The target is an orphan protein from the bacterial family Vibrionaceae.

Its sequence: MGSAATVPEEMKLNVICRLEPGCLGPEGASKIDDFCQYILDEMNALNSGFISLAVVPRNDKSLPEMQFNMSGRKLTRDQAGKYLEKFDKSIDDFEGELEGKLEVLIDKFMGY

The starting design, a 70-residue minibinder: SPEEEEEEDFLDIVLRLIELFRRMVNRLAARGGSEEAEEIIERMRRLMREMLREYEEAEEREEEEEEENQ

Predicted structure:
């Protein structure tokens, strides 16, 4: 059942993670686009048959660092959590895994 | 809020469909997969997309009626 876990695209949870340029130090604004491109393959590993993840620069400070959508509709974090529970996943665990991967990738990109 | 309640109704429909889908997939996997099982799964995906589309169309009709009654 190789395709069995994939839900219709319209029912996938869309996760948008916006990265503050300051996470790349004082010249982060000039590096953030390159960094988001650099991590694409690693972040694609977090995609699945029920999650679509995008990691982008947070250039507009009025927008949240984490945003959840489904079929173009904005969901609250609690609603995203209800969705993930159907797949036996915790939203806390998902966010922790994402943050952990980003910390490693930032260190790698910056040469720390 | 009215927006949060509306999105909760949408999510409830999606979660119910996903529940049925996953139960069907698990039952088919327990019998050992087959080409017929894969076809049934794909037909279910198509049905789920159609049901969601119909829900969204019904939602649009309700919004139009509400605007006309304003």
């Amino acid at each position: 059942m190789g395709s069995a876990a994939t839900v219709p695209e319209e029912m996938k949870l869309n996760v948008i993670c916006r990265l503050e340029p300051g996470c790349l130090g004082p010249e982060g604004a000039s590096k953030i686009d390159d960094f988001c491109q650099y991590i694409l393959d690693e972040m694609n590993a977090l995609n699945s048959g029920f999650i679509s993840l995008a990691v982008v620069p947070r250039n507009d400070k009025s927008l949240p660092e984490m945003q959840f959508n489904m079929s173009g509709r904005k969901l609250t974090r609690d609603q995203a959590g209800k969705y993930l529970e159907k797949f036996d996943k915790s939203i806390d665990d998902f966010e922790g895994e994402l943050e952990g991967k980003l910390e490693v990738l930032i260190d790698k990109f910056m040469g720390y | 809020s009215p927006e949060e309640e509306e999105e909760e109704d949408f999510l409830d429909i999606v979660l119910r469909l996903i529940e049925l889908f996953r139960r069907m997939v698990n039952r088919l996997a327990a019998r050992g997969g087959s080409e017929e099982a894969e076809e049934i799964i794909e037909r279910m995906r198509r049905l789920m997309r159609e049901m969601l589309r119909e829900y969204e169309e019904a939602e649009e009709r309700e919004e139009e009626e509400e605007e006309e009654n304003q």

The site combines helices and loops. The target offers nonpolar surface at Pro8, Met11, Met70, Tyr83 and Phe87, along with charges at Glu10, Arg73, Lys82 and Lys86, and the binder meets it with two helices. Nothing here was measured: all structures and effects on binding are a model's predictions. Every substitution is in the binder, and each trial modifies the current lead, the best design so far.

Trial 1 is Arg49→Ala + Glu56→Asn, in the second helix. Arg49 lies against the target's Pro8 and Glu10, while Glu56 hydrogen-bonds to its Ser71 and forms a salt bridge with its Arg73. Computed binding is about the same, and the starting design stays. Ala49 still meets target Pro8, Asn56 hydrogen-bonds to both former partners, and binder Arg53 pairs with target Glu10, perhaps compensating.

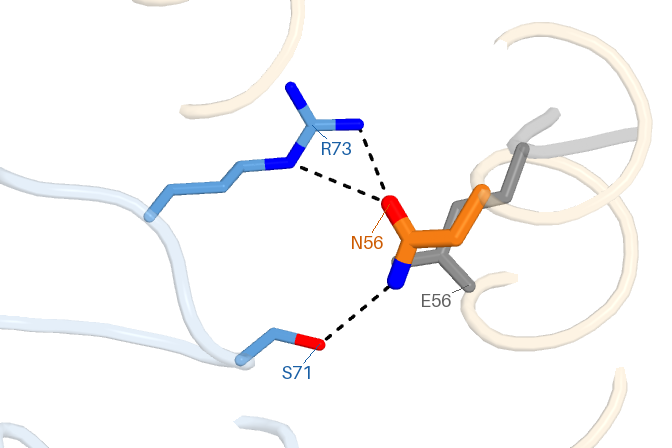
Glu56→Asn beside target Ser71 and Arg73, with the old side chain gray, the new one orange and target residues blue. Only one of the repeated predictions is pictured each time, with dashes for its possible hydrogen bonds; the text goes by what most predictions agree on, which may be fewer bonds.

Trial 2, Phe10→Leu + Val25→Glu, moves to the first helix. Phe10 rests on target Met70 and Arg73, and Val25 on target Ala4. This variant is far less likely to bind, by the model, which cannot place it reliably. Losing the aromatic ring or putting a charge at a nonpolar contact could be responsible.

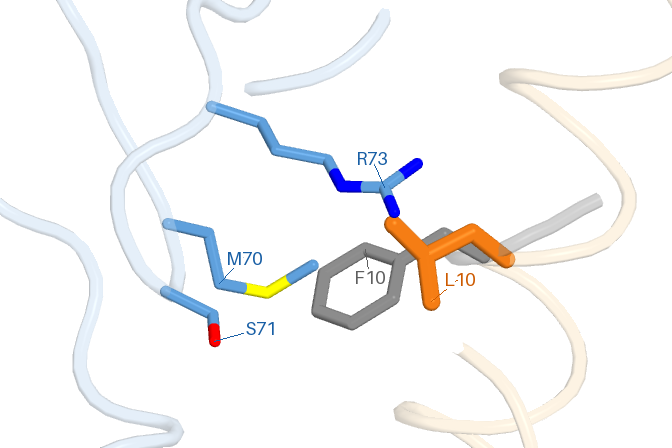
Phe10→Leu with target Met70, Ser71 and Arg73.

Trial 3 is Ile18→Val + Arg22→Lys. Ile18 sits among target Met11, Tyr83 and Phe87; Arg22 touches that same phenylalanine and hydrogen-bonds to the backbone of target Lys86. Computed binding goes up, making this the current lead. Val18 retains only target Phe87, Lys22 preserves the backbone bond, and binder Phe21 gains contact with target Ala5. Smaller side chains may let the helix settle better, though neither substitution can be credited alone.

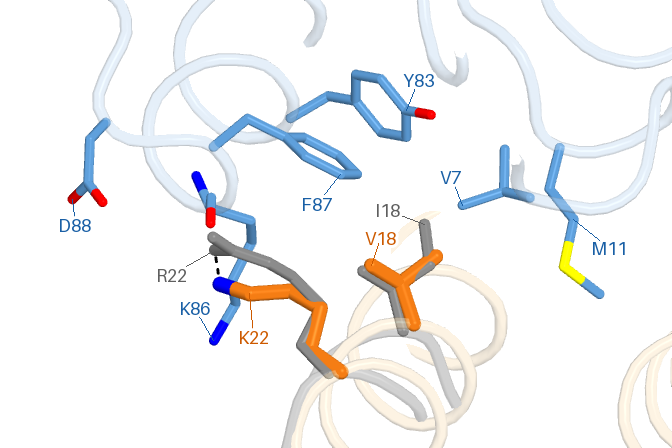
Ile18→Val + Arg22→Lys near target Met11, Tyr83, Lys86 and Phe87.

In trial 4, Glu59→Leu replaces a second-helix residue that forms a salt bridge with target Arg73. The substitution is expected to hurt. Leu59 finds no lasting partner, and binder Phe10 and Glu56 lose touch with target Ser71. The cost may lie in that disturbance of neighboring contacts.

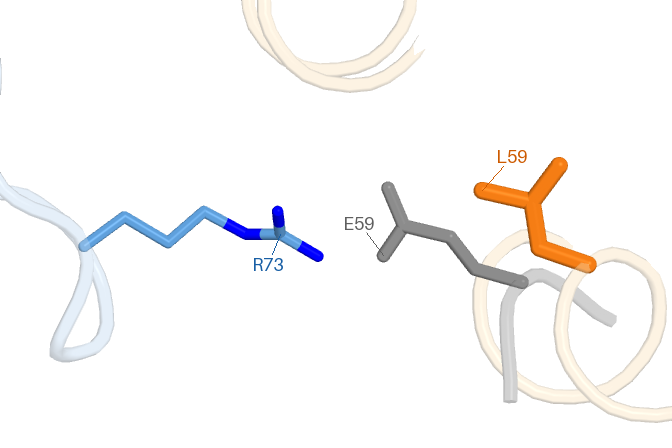
Glu59→Leu and target Arg73.

Trial 5, Arg49→Glu, reverses the charge lying against target Pro8 and Glu10. Computed binding goes down sharply. Glu49 still touches the proline but puts its negative charge near target Glu10. Since alanine was tolerated here in trial 1, albeit with another substitution, repulsion is a likelier cause than the missing arginine.

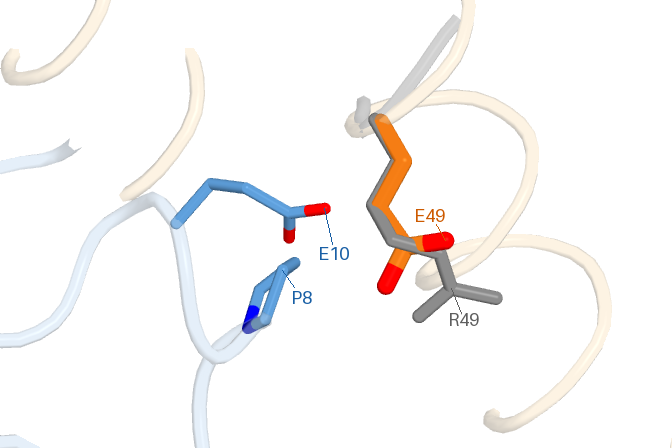
Arg49→Glu beside target Pro8 and Glu10.

Trial 6 spans both helices with Glu8→Gln + Glu19→Asp + Leu52→Val + Glu56→Asn. On the target, Glu8 engages Gln79 and Lys82, Glu19 pairs with Lys86, Leu52 touches Met11, and Glu56 holds Ser71 and Arg73. The set is predicted to improve binding and is carried forward. Gln8 keeps a hydrogen bond to target Gln79 but gives up the salt bridge, while Asp19 both pairs with and rests against target Lys86. Val52 touches target Glu10 and Met11, and Asn56 hydrogen-bonds to the same partners as before. Binder Leu11 and Val14 also gain contacts with target Met70 and Tyr83, respectively, suggesting a closer fit from the set as a whole.

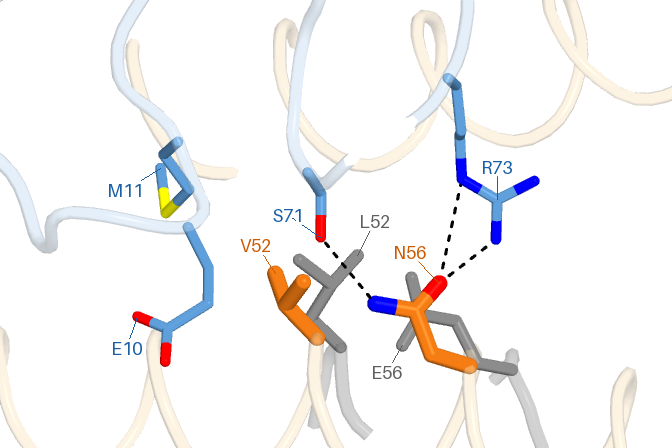
Leu52→Val + Glu56→Asn with target Glu10, Met11, Ser71 and Arg73.

Trial 7, Phe21→Ala, removes a first-helix ring that only grazes target Ala4 and Thr6. It is expected to hurt badly, and no dependable binding arrangement emerges. Such light contacts do not explain the loss; the ring may support the binder's own helix packing.

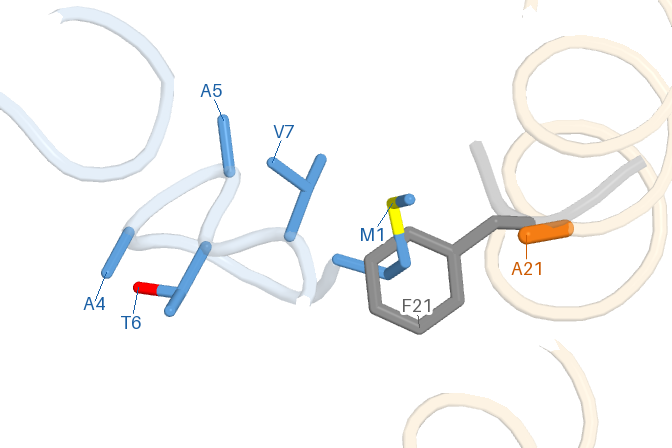
Phe21→Ala near target Ala4, Ala5, Thr6 and Val7.

Trial 8 is Tyr55→Ala, at a second-helix position that just brushes target Arg73. Computed binding goes down steeply. Alanine brushes the same residue, so the contacts offer no explanation, although a structural role for tyrosine is plausible.

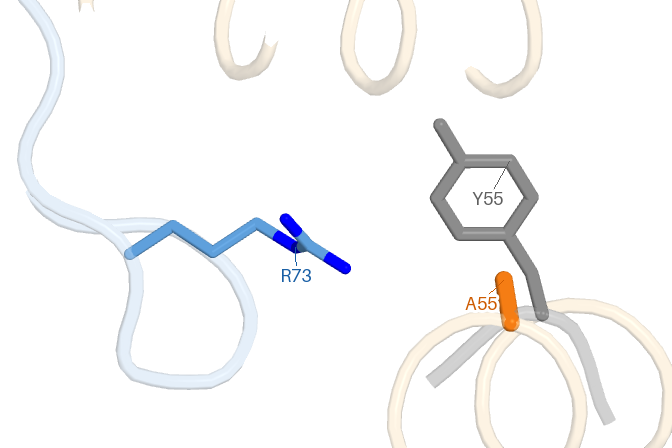
Tyr55→Ala beside target Arg73.

Trial 9, Glu59→Arg, turns a salt-bridge partner of target Arg73 positive. Predicted binding is essentially unchanged, and the current lead stands. Arg59 makes no stable target contact, while binder Glu6 replaces binder Glu7 in pairing with target Arg73. The bridge from position 59 thus seems dispensable, and its loss alone probably does not explain the leucine result.

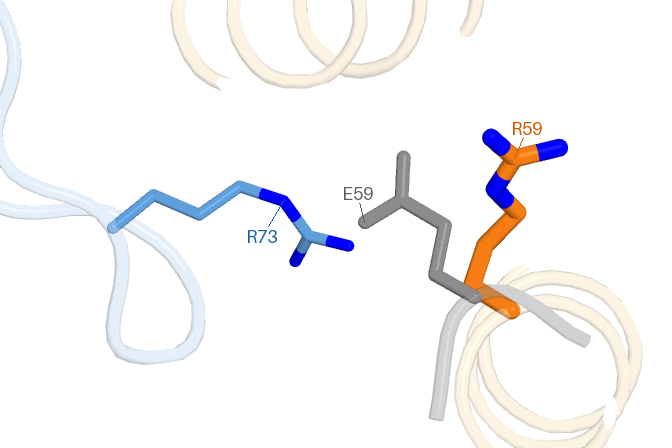
Glu59→Arg and target Arg73.

Trial 10 is Leu17→Ile + Phe21→Trp. Leu17 leans on target Met11, and Phe21 skims target Ala4 and Thr6. The pair is predicted to impair binding severely. Yet Ile17 keeps its contact, Trp21 presses against target Ala4, Thr6 and Val7, and binder Arg49 gains a salt bridge to target Glu10. These contacts do not account for the drop. The larger ring or the beta-branched isoleucine may strain the binder's fold.

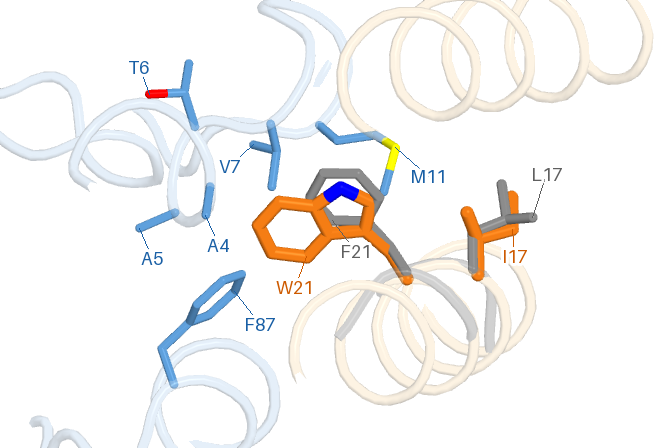
Leu17→Ile + Phe21→Trp with target Ala4, Thr6, Val7 and Met11.

In trial 11, Glu7→Asn changes a residue early in the first helix that lies along target Arg73 and pairs with its charge. The variant is more likely to bind, by the model, and becomes the current lead. Asn7 stays against that arginine, hydrogen-bonding to it and to the backbone of target Lys74. Binder Glu4 now reaches target Thr76 and Gln79, and binder Leu11 meets target Tyr83. A short amide that both donates and accepts hydrogen bonds may suit this loop better than a carboxylate.

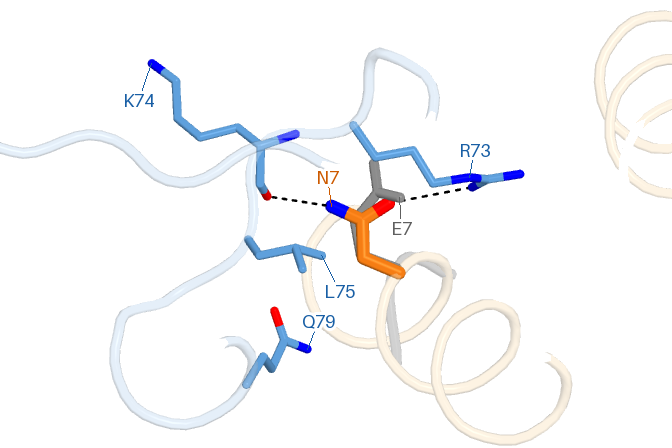
Glu7→Asn among target Arg73, Lys74, Leu75 and Gln79.

Trial 12, Val14→Met, lengthens a side chain nestled among target Met11, Met70 and Tyr83. Computed binding goes down. Met14 loses the tyrosine contact, and the hydrogen bonds from binder Asn7 to target Arg73 and from binder Asn56 to target Ser71 disappear. The extra bulk probably nudges the surfaces apart.

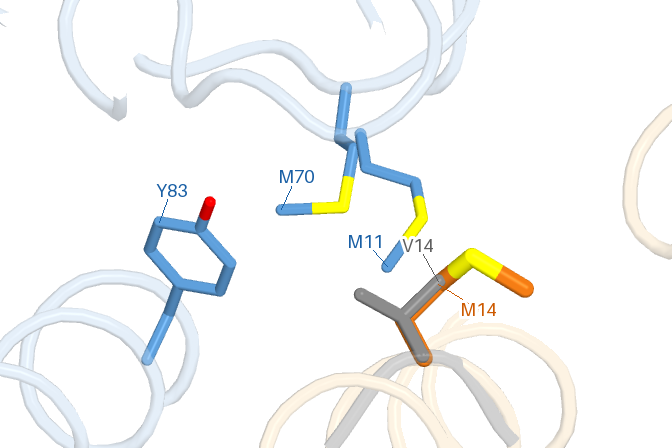
Val14→Met with target Met11, Met70 and Tyr83.

Trial 13 is Glu68→Ala, near the binder's C-terminus, where the glutamate has no persistent target contact. Computed binding holds about level, and the substitution is not kept. Alanine has no partner either, consistent with a position outside the interface.

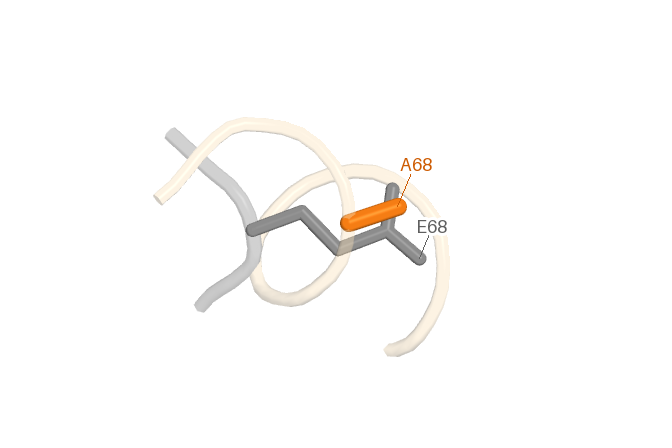
Glu68→Ala, with no target residue near enough to show.

Trial 14 is Asp19→Glu + Tyr55→Phe. Asp19 lies against target Lys86 in a salt bridge, and Tyr55 lightly touches target Arg73. Together the substitutions are expected to hurt. Glu19 keeps the bridge but loses the packing, while Phe55 keeps the light touch. Either the longer acid or the missing hydroxyl could be the cause.

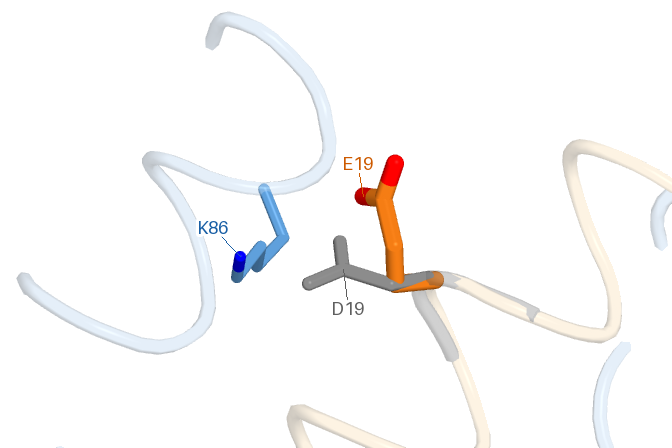
Asp19→Glu beside target Lys86.

Trial 15, Ile41→Val, trims a second-helix residue with no regular target partner. Predicted binding hardly moves, so isoleucine stays. Val41 only grazes target Ser3, apparently too little to matter.

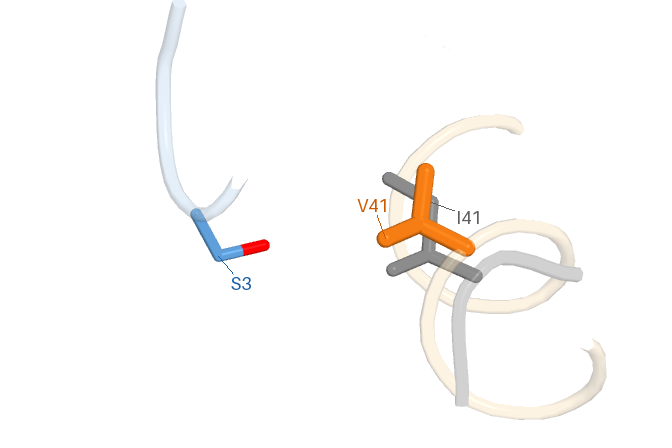
Ile41→Val near target Ser3.

Trial 16, Asp19→Asn + Glu59→Gln, neutralizes the acids paired with target Lys86 and Arg73, respectively. It is predicted to impair binding. Asn19 loses its hold on the target, Gln59 hydrogen-bonds to target Arg73, and binder Asn7 loses its hydrogen bond to that arginine. Since position 59 tolerated a charge reversal earlier, the lost charge at 19 is the stronger suspect, though it is not isolated here.

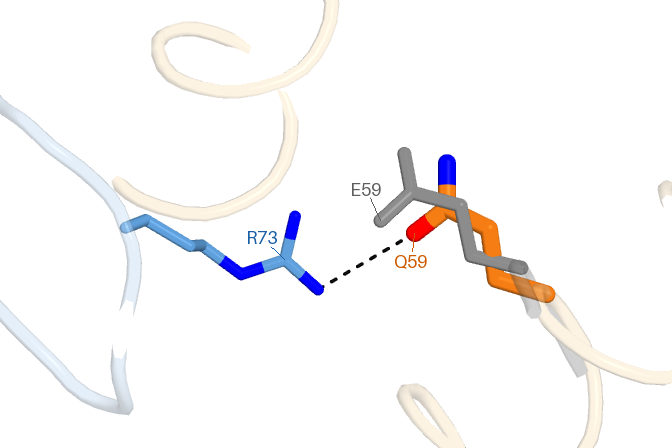
Glu59→Gln and target Arg73.

Trial 17 is Leu15→Arg + Arg49→Met + Asn56→Lys + Glu59→Asp. Leu15 rests on target Tyr83 and Lys86, and Arg49 on target Pro8 and Glu10, pairing with the latter. Asn56 bonds to target Ser71 and Arg73, and Glu59 pairs with the same arginine. The variant is far less likely to bind, by the model, and has no reliable placement. New positive charges near target Lys86 and Arg73 may be repelled, but the individual effects cannot be separated.

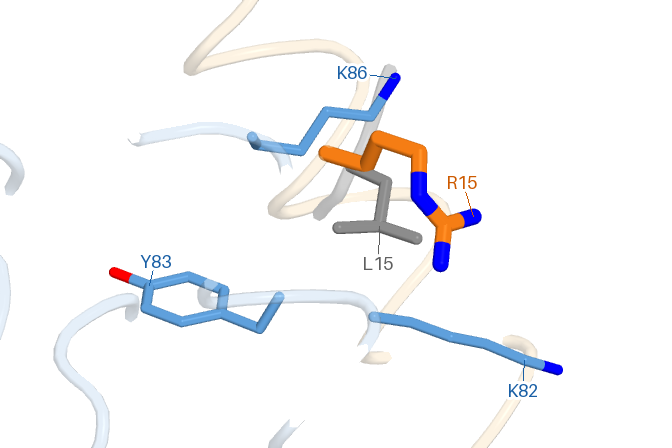
Leu15→Arg, overlaid on the earlier design's pose, with target Lys82, Tyr83 and Lys86.

The best design overall comes from trial 11. It carries Glu7→Asn + Glu8→Gln + Ile18→Val + Glu19→Asp + Arg22→Lys + Leu52→Val + Glu56→Asn. By the model, it is far more likely to bind than the starting design, and its interface is predicted with confidence.

Its sequence: SPEEEENQDFLDIVLRLVDLFKRMVNRLAARGGSEEAEEIIERMRRLMREMVREYNEAEEREEEEEEENQ

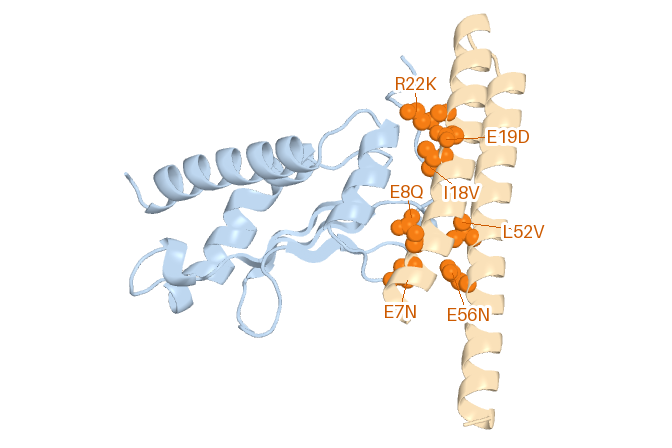
The final complex, with the target pale blue, the binder pale orange and side chains that differ from the start as orange spheres.

For this target, the predictions favor a nonpolar face made of binder Phe10, Leu11, Val14, Leu15, Leu17 and Val18, covering target Met11, Met70, Tyr83 and Phe87. Binder Met48 and Val52 extend it over target Pro8 and Met11. Compact side chains appear to fit: valine is preferred to methionine at 14, and the valines at 18 and 52 arrived within favorable combinations.

Around that face, the predictions favor asparagine at binder position 7 for hydrogen bonding to the target's Arg73 loop, and accept it at 56. They also suggest a short acid at 19 facing target Lys86, whose backbone bonds to binder Lys22. Binder Phe21 and Tyr55 are best retained despite their modest target contacts. They argue against an acid at 49 beside target Glu10, extra bulk at 14 and leucine at 59 and, less certainly, against positive charges at 15 and 56.